Client: The target is the STAS domain of high affinity sulfate transporter 1 from Stylosanthes hamata.

Target sequence: QYPKAAQIPGMLIIRVDSAIYFSNSNYIKERILRWLIDEGAQRTESELPEIQHLITEMSPVPDIDTSGIHAFEELYKTLQKREVQLILANPGPVVIEKLHASKLTELIGEDKIFLTVADAVATY

Starting nanobody, numbered sequentially: QVQLQESGGGLVQAGGSLRLSCAASGYTSSIFATGWYRQAPGKEREFVAAILDDGFTVYADSVKGRFTISRDNAKNTVYLQMNSLKPEDTAVYYCAAIARVGGRTTYYWGQGTQVTVSS

Predicted starting complex, target first:
């Protein structure tokens, strides 16, 4: 369970706390989209700014396979329809290597991958 | 504008089933997700299920395996099939639609339909 983080205008920060493999990639995508939908509804009811950036904190993710990469590509496409920018923060060395080897970094942009959540928040 | 009309609520015994409907009218082409929330007395409104315009479905953990959301595109209607109902499912169920209108995301809400599950 994610603790309720500080409400930062225009941002939703989600921590991914497991490896992202074939067996759980759709579950992880589903959880992220559920958080976006529910947090979006709460912010609209409270008259807060719409979520413009979704930051996935990836330090707890030890590895990702091709199914996980594909799940993030699909997440990106869904977020783009809603005009929400996908940002990846703090991927570990195994994960960052696999992100670069895939087309995901071309798709989302190299400038959307940050060493820390703090750097991402400061940028946006 | 999008208008939502829920139907199908009622009284049912534990273990039973109900099917809720949410008919959308107005600028329905702008809707990219439709779903259900519920609110029990003394509790905050909570997410139940949603279906996106590409057919991807999202469920709350408490209803996964028992509830199924589906859509009839020809009727602009979303259904929530609720099986194996429990007393803790008792709530007012609200249909919600998420739309992109004029570069803004807008949430539309129905009036709600009561579901009561007796033990």
């Amino acid at each position: 369970q994610y603790p309720k983080a500080a409400q930062i205008p225009g941002m939703l920060i989600i921590r991914v706390d497991s490896a992202i493999y074939f067996s759980n990639s759709n579950y992880i995508k589903e959880r992220i989209l559920r958080w976006l939908i529910d947090e979006g509804a709460q912010r609209t009811e409270s008259e807060l700014p719409e979520i413009q950036h979704l930051i996935t904190e990836m330090s707890p993710v030890p590895d990702i396979d091709t199914s996980g990469i594909h799940a993030f590509e699909e997440l990106y496409k869904t977020l783009q329809k809603r005009e929400v920018q996908l940002i990846l923060a703090n991927p570990g060395p195994v994960v960052i290597e696999k992100l670069h080897a895939s087309k995901l970094t071309e798709l989302i942009g190299e400038d959307k991958i940050f060493l820390t959540v703090a750097d991402a928040v400061a940028t946006y | 504008q999008v208008q939502l009309q829920e139907s199908g609520g009622g009284l049912v015994q534990a273990g039973g089933s109900l099917r809720l409907s949410c008919a959308a009218s107005g600028y329905t082409s702008s809707i990219f997700a439709t779903g259900w929330y519920r609110q029990a007395p003394g509790k905050e409104r909570e997410f139940v299920a949603a279906i996106l315009d590409d057919g991807f479905t999202v469920y709350a953990d408490s209803v996964k395996g028992r509830f199924t959301i589906s859509r009839d595109n020809a009727k602009n209607t979303v259904y929530l099939q609720m099986n194996s109902l429990k007393p803790e499912d008792t709530a007012v169920y609200y249909c919600a639609a998420i739309a992109r209108v004029g570069g803004r995301t807008t949430y539309y809400w129905g009036q709600g339909t009561q579901v009561t599950v007796s033990s």

Consultant: Every structure and effect on binding here is a model's prediction, not a measurement.

Client: How do the nanobody edits F56E and V58H change binding?

Consultant: They are predicted to erode it severely. In the parent sequence, CDR2 residue F56 rests on the target's helical K29, E30 and L33, and V58 on its E30 and R34. The edited binder has no reliable pose, perhaps because polar side chains replace that hydrophobic packing poorly.

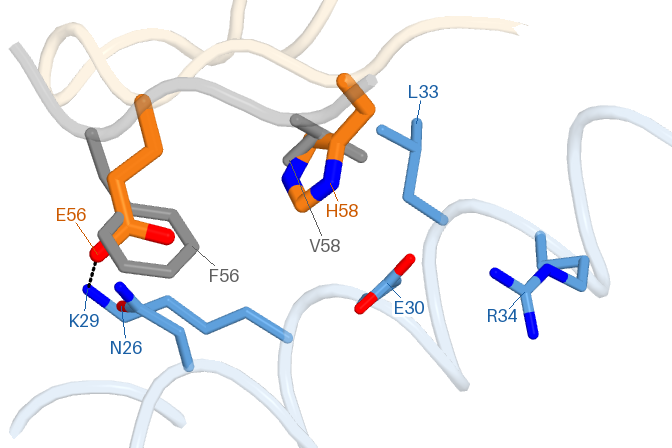
F56E and V58H near target K29, E30, L33 and R34, with old side chains gray, new ones orange and target residues blue. The close-ups each come from a single predicted structure, whose polar contacts are dashed; the text goes by what most predictions agree on, which may be fewer bonds.

Client: How does D53S compare with the parent sequence?

Consultant: It probably underperforms by far. D53 in CDR2 forms a salt bridge with target K81. Neutral serine cannot replace that charge pair, which may be why the binder's placement becomes uncertain.

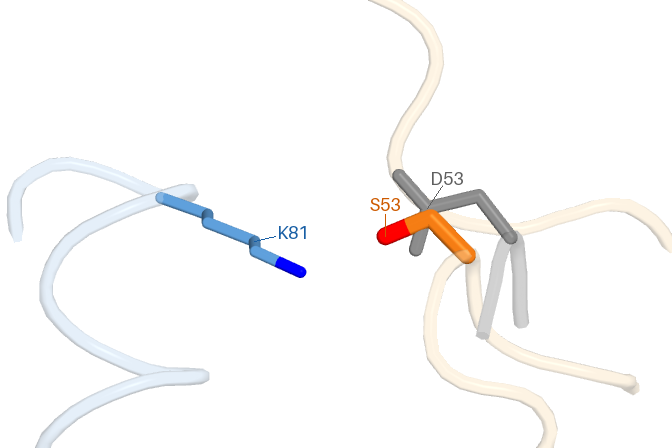
D53S beside target K81.

Client: What does F56W mean for target engagement?

Consultant: Probably much weaker engagement, with no dependable pose. Tryptophan is still aromatic, but its larger ring may fit poorly against target K29, E30 and L33.

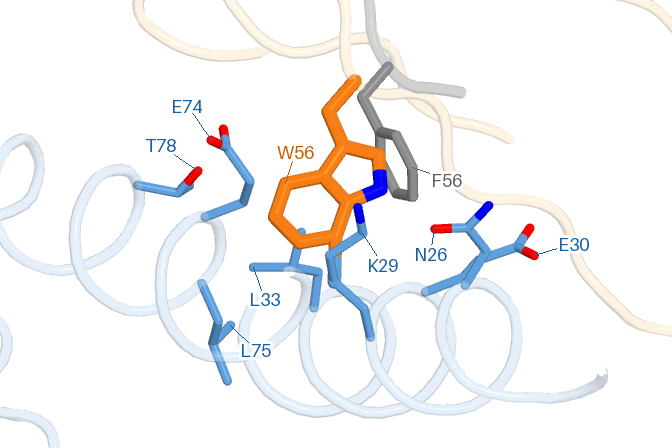
F56W among target residues including K29, E30, L33 and E74.

Client: Do F56Y and V101I help, hurt or do nothing?

Consultant: They hurt predicted binding badly. Tyrosine adds a hydroxyl to the packing ring, while V101 in CDR3 has no lasting target contact to lose. No clear pose emerges, and neither edit can be blamed alone.

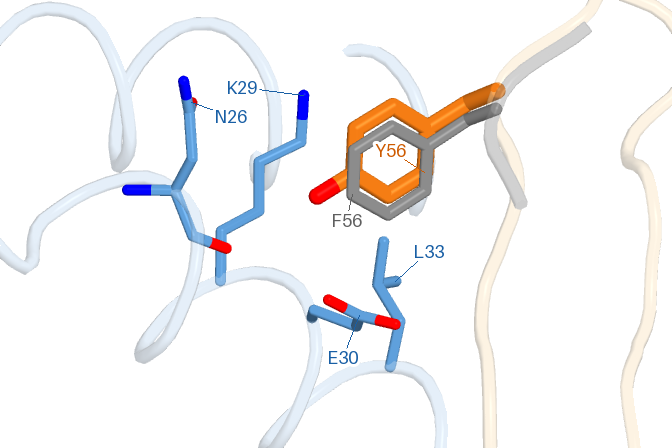
F56Y beside target N26, K29, E30 and L33.

Client: Are F56W and Y59R likely to hurt the interaction?

Consultant: Yes, likely a great deal, and the pose is unresolved. Binder Y59 hydrogen-bonds to target E30 through its backbone, which arginine could also do. F56W is already harmful alone, so arginine's effect is unclear.

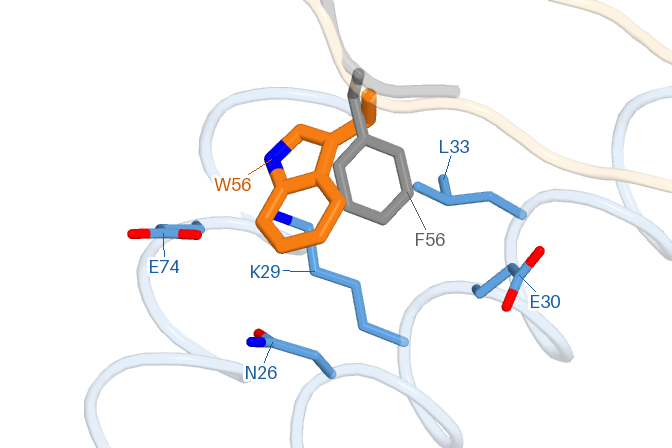
F56W near target N26, K29, E30, L33 and E74.

Client: Briefly, what does F56D do to binding?

Consultant: It sharply erodes modelled binding, leaving no settled pose. Aspartate removes the ring covering target L33 and brings negative charge near target E30, both plausible penalties.

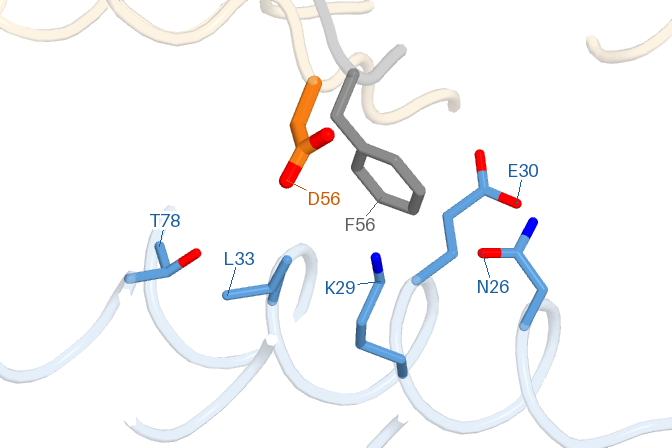
F56D near target N26, K29, E30, L33 and T78.

Client: How does a design with D53S, F56Y and T106I measure up?

Consultant: It probably falls far below the parent sequence, and its placement is unreliable. T106 in CDR3 has no stable contact beforehand. Losing the bridge to target K81 could suffice, given D53S alone.

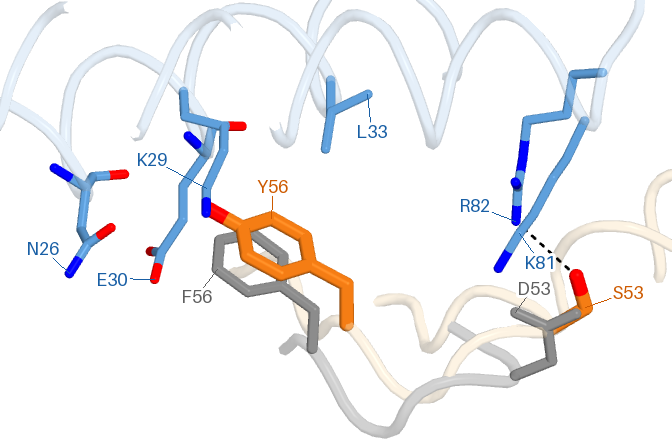
F56Y and D53S with target residues including N26, L33 and K81.

Client: What follows for engagement from D53S with I98A?

Consultant: Probably weaker engagement, without a trustworthy pose. Serine gives up the charge facing target K81, and alanine shortens a CDR3 side chain that leans on target I37.

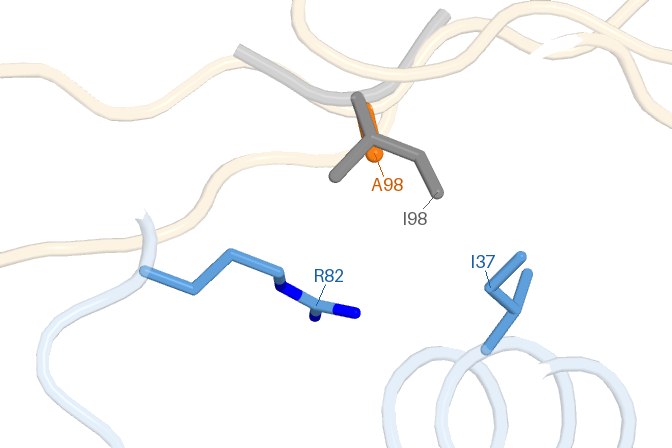
I98A near target I37 and R82.

Client: How would you rate A33D, T34I and F56Y together?

Consultant: They help predicted binding, and this becomes the parent sequence. In CDR1, D33 gains a salt bridge to target R82 where alanine had no steady contact; binder position 34 has none before or after. Y56 keeps the ring's packing and adds hydrogen bonds to target N26 and the backbone of target E30.

Elsewhere, binder Y37 meets target A41, while binder R45 loses its bridge to target E45, and I98 and Y107 release target I37. The new polar contacts plausibly outweigh these losses, though no edit is isolated.

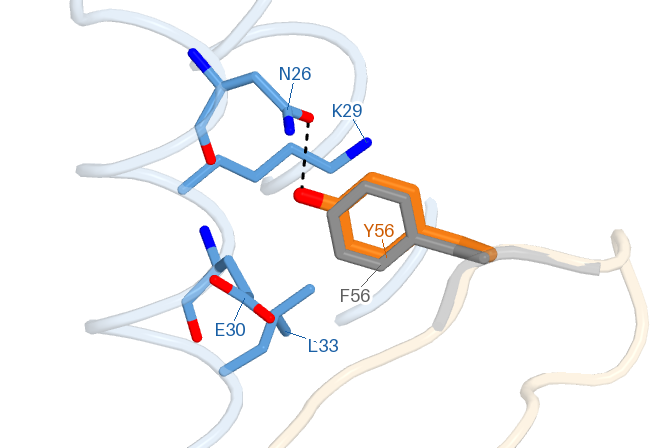
F56Y with target N26, K29, E30 and L33.

Client: Would D33I, L52D and Y107T harm the interaction?

Consultant: Yes, probably severely, and no convincing pose remains. Isoleucine cannot form the bridge to target R82. L52D puts charge where leucine grazes target L33 and I37, and Y107T removes a ring lying on target A41 and T44. Any of these could contribute.

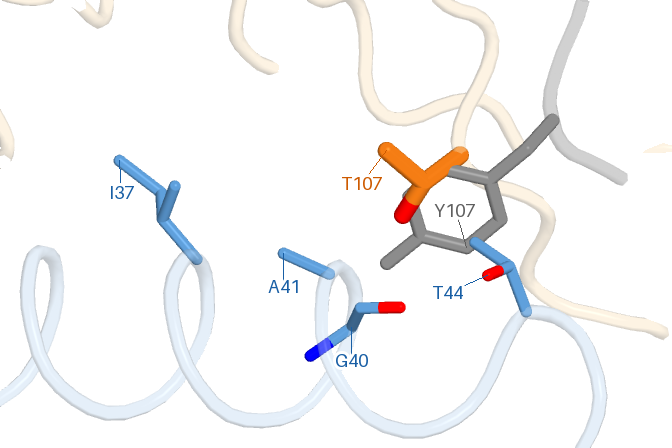
Y107T beside target I37, G40, A41 and T44.

Client: How does I98A alone change binding?

Consultant: It is expected to boost binding and is carried forward. Neither side chain contacts the target steadily here, but binder R45 regains its bridge to target E45, and Y107 settles against target G40. The smaller residue may let its neighbors seat better.

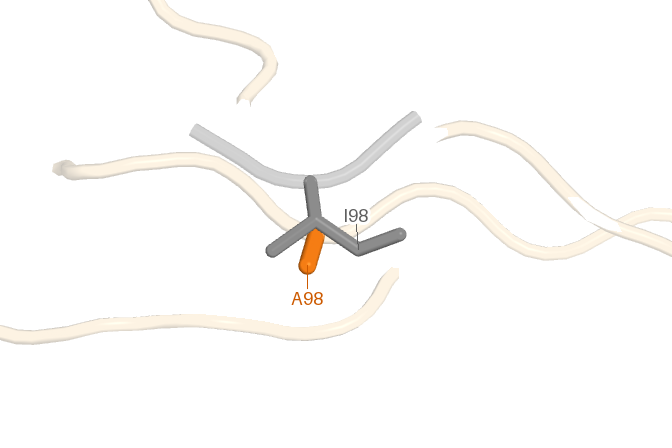
I98A, with no target residue close enough to be drawn.

Client: How do A50W, Y56W and Y59K fare against the parent sequence?

Consultant: They probably underperform it greatly. Binder W50 presses on target I37, which alanine only brushes, and K59 keeps the backbone bond to target E30. W56 loses the hydrogen bond to target N26 and the packing on E30, while Y107 loses its bond to target A41. Binder Y37 and L52 gain contacts, however, so the contacts only partly explain the drop.

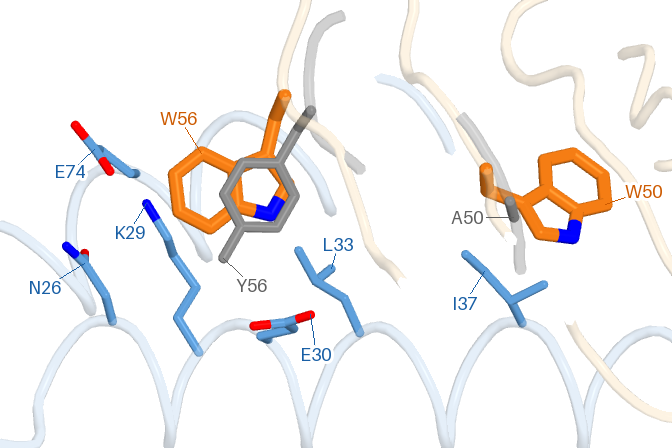
Y56W and A50W with target residues including N26, E30, L33 and I37.

Client: What do you predict for R100S with Y107S?

Consultant: Probably stronger engagement, and both edits join the parent sequence. S100 gives up arginine's salt bridges to target E50 and E83, and S107 keeps only the contact with target T44. Meanwhile, framework Y37 gains a hydrogen bond to the backbone of target I37 and packing against target D38. A less bulky CDR3 may let the framework sit closer to that helix.

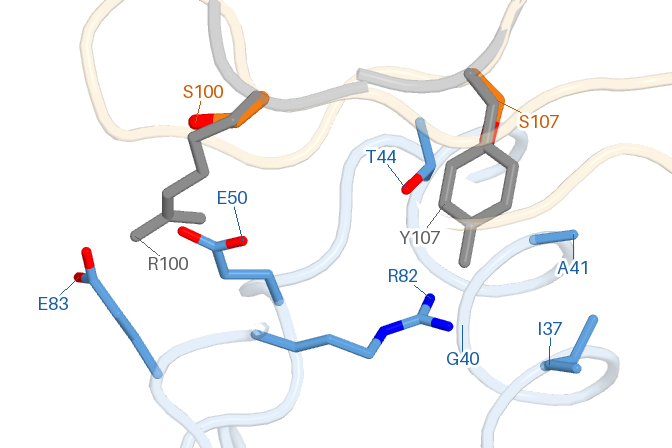
Y107S and R100S with target residues including A41, T44, E50 and E83.

Client: Are D33A, Y56F and S107Y helpful, harmful or neutral?

Consultant: Very harmful in the prediction, with no secure pose. Restoring these starting residues removes the charge facing target R82 and the hydroxyl near target N26, and returns bulk beside target T44. Their separate costs are unknown.

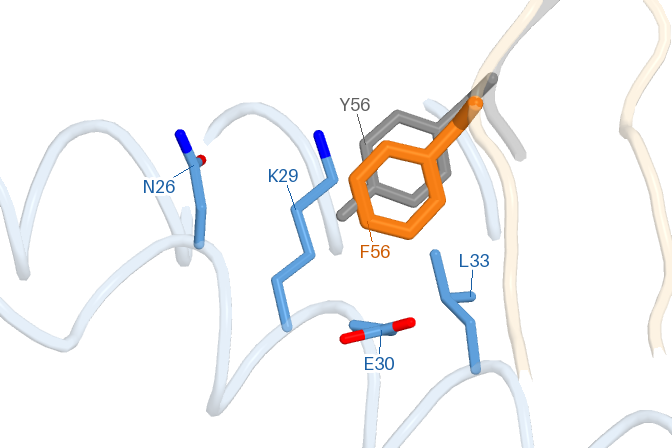
Y56F beside target N26, K29, E30 and L33.

Client: Is the interaction likely to suffer from F32W, T57G and Y59K?

Consultant: Yes, likely a lot. In the parent sequence, F32 lies against target R82, T57 skims target E30, and Y59's backbone bonds to target E30 and R34. A larger ring or a looser CDR2 might disturb these, but the new pose is too uncertain to tell.

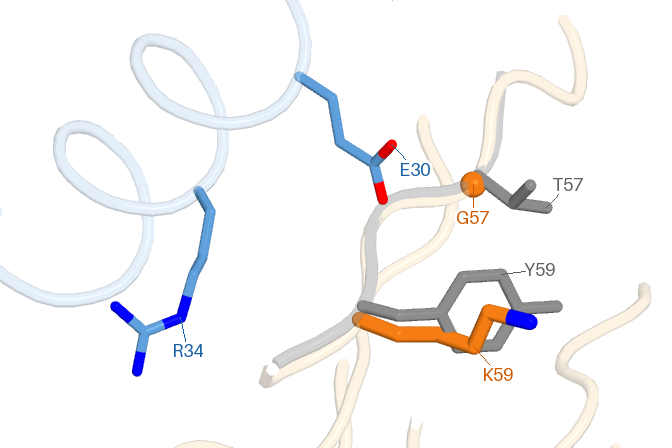
Y59K and T57G near target E30 and R34.

Client: What does D53S do to binding in the current parent sequence?

Consultant: It erodes computed binding steeply, and the pose is again undefined. Even with binder D33 available to pair with target R82, the bridge to target K81 appears necessary.

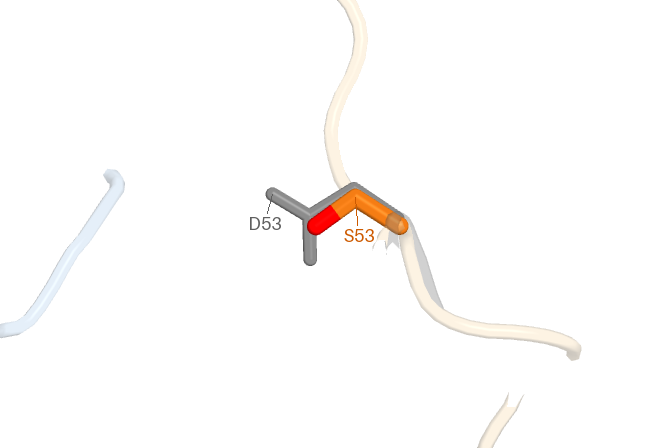
D53S, with the old binder laid onto the new pose and no target residue near enough to draw.

Client: How do V58L, T105S and S107F compare with the parent sequence?

Consultant: They probably do far worse, with no firm placement. Leucine may crowd target E30 and R34, and phenylalanine restores a ring near target T44. Serine could in principle keep T105's hydrogen bonds to target E50, but the cause remains unresolved.

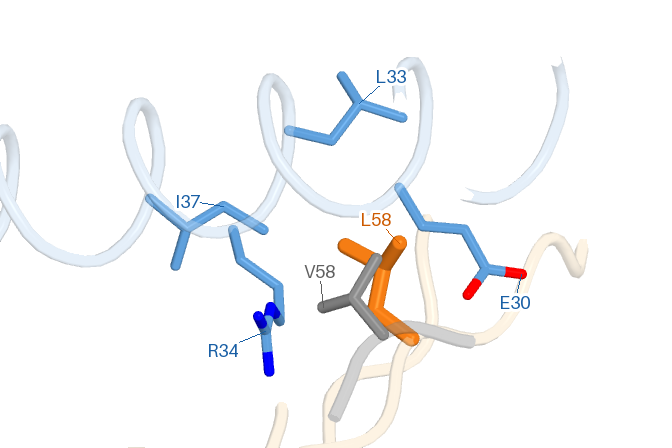
V58L beside target E30, L33, R34 and I37.

Client: Which design is best overall?

Consultant: The one carrying A33D, T34I, F56Y, I98A, R100S and Y107S, which is predicted to bind far better than the start.

Its sequence: QVQLQESGGGLVQAGGSLRLSCAASGYTSSIFDIGWYRQAPGKEREFVAAILDDGYTVYADSVKGRFTISRDNAKNTVYLQMNSLKPEDTAVYYCAAAASVGGRTTSYWGQGTQVTVSS

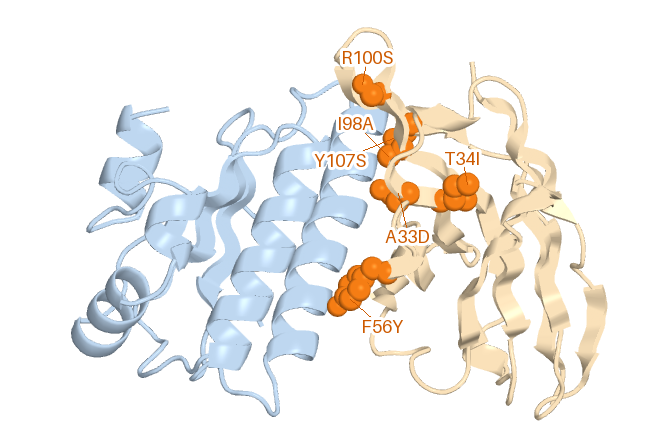
The whole final complex, with the target pale blue, the binder pale orange and side chains that differ from the start as orange spheres.

Client: What does this target want from a binder?

Consultant: The predictions favor aspartates at binder positions 53 and 33, facing target K81 and R82, with the clearest evidence for D53. At 56 they favor a single aromatic ring over target K29, E30 and L33. Tyrosine also bonds to target N26, though it improves a design only alongside A33D and T34I.

Along the target's helix, binder A50 and L52 offer hydrophobic surface to target I37, while binder Y37, F47 and V58 cover target E30, R34, D38 and A41. Framework R45, D61 and K64 pair with target E45, R34 and E30 respectively, and binder Y59 and T105 supply hydrogen bonds. In CDR3, the predictions favor small residues at 98 and, as a pair, at 100 and 107, even at the cost of salt bridges.

They disfavor serine at binder position 53 and tryptophan or an acid at 56. Larger residues at 32, 50 and 58 and charges at 52 and 59 also look risky, though they appear only in combinations.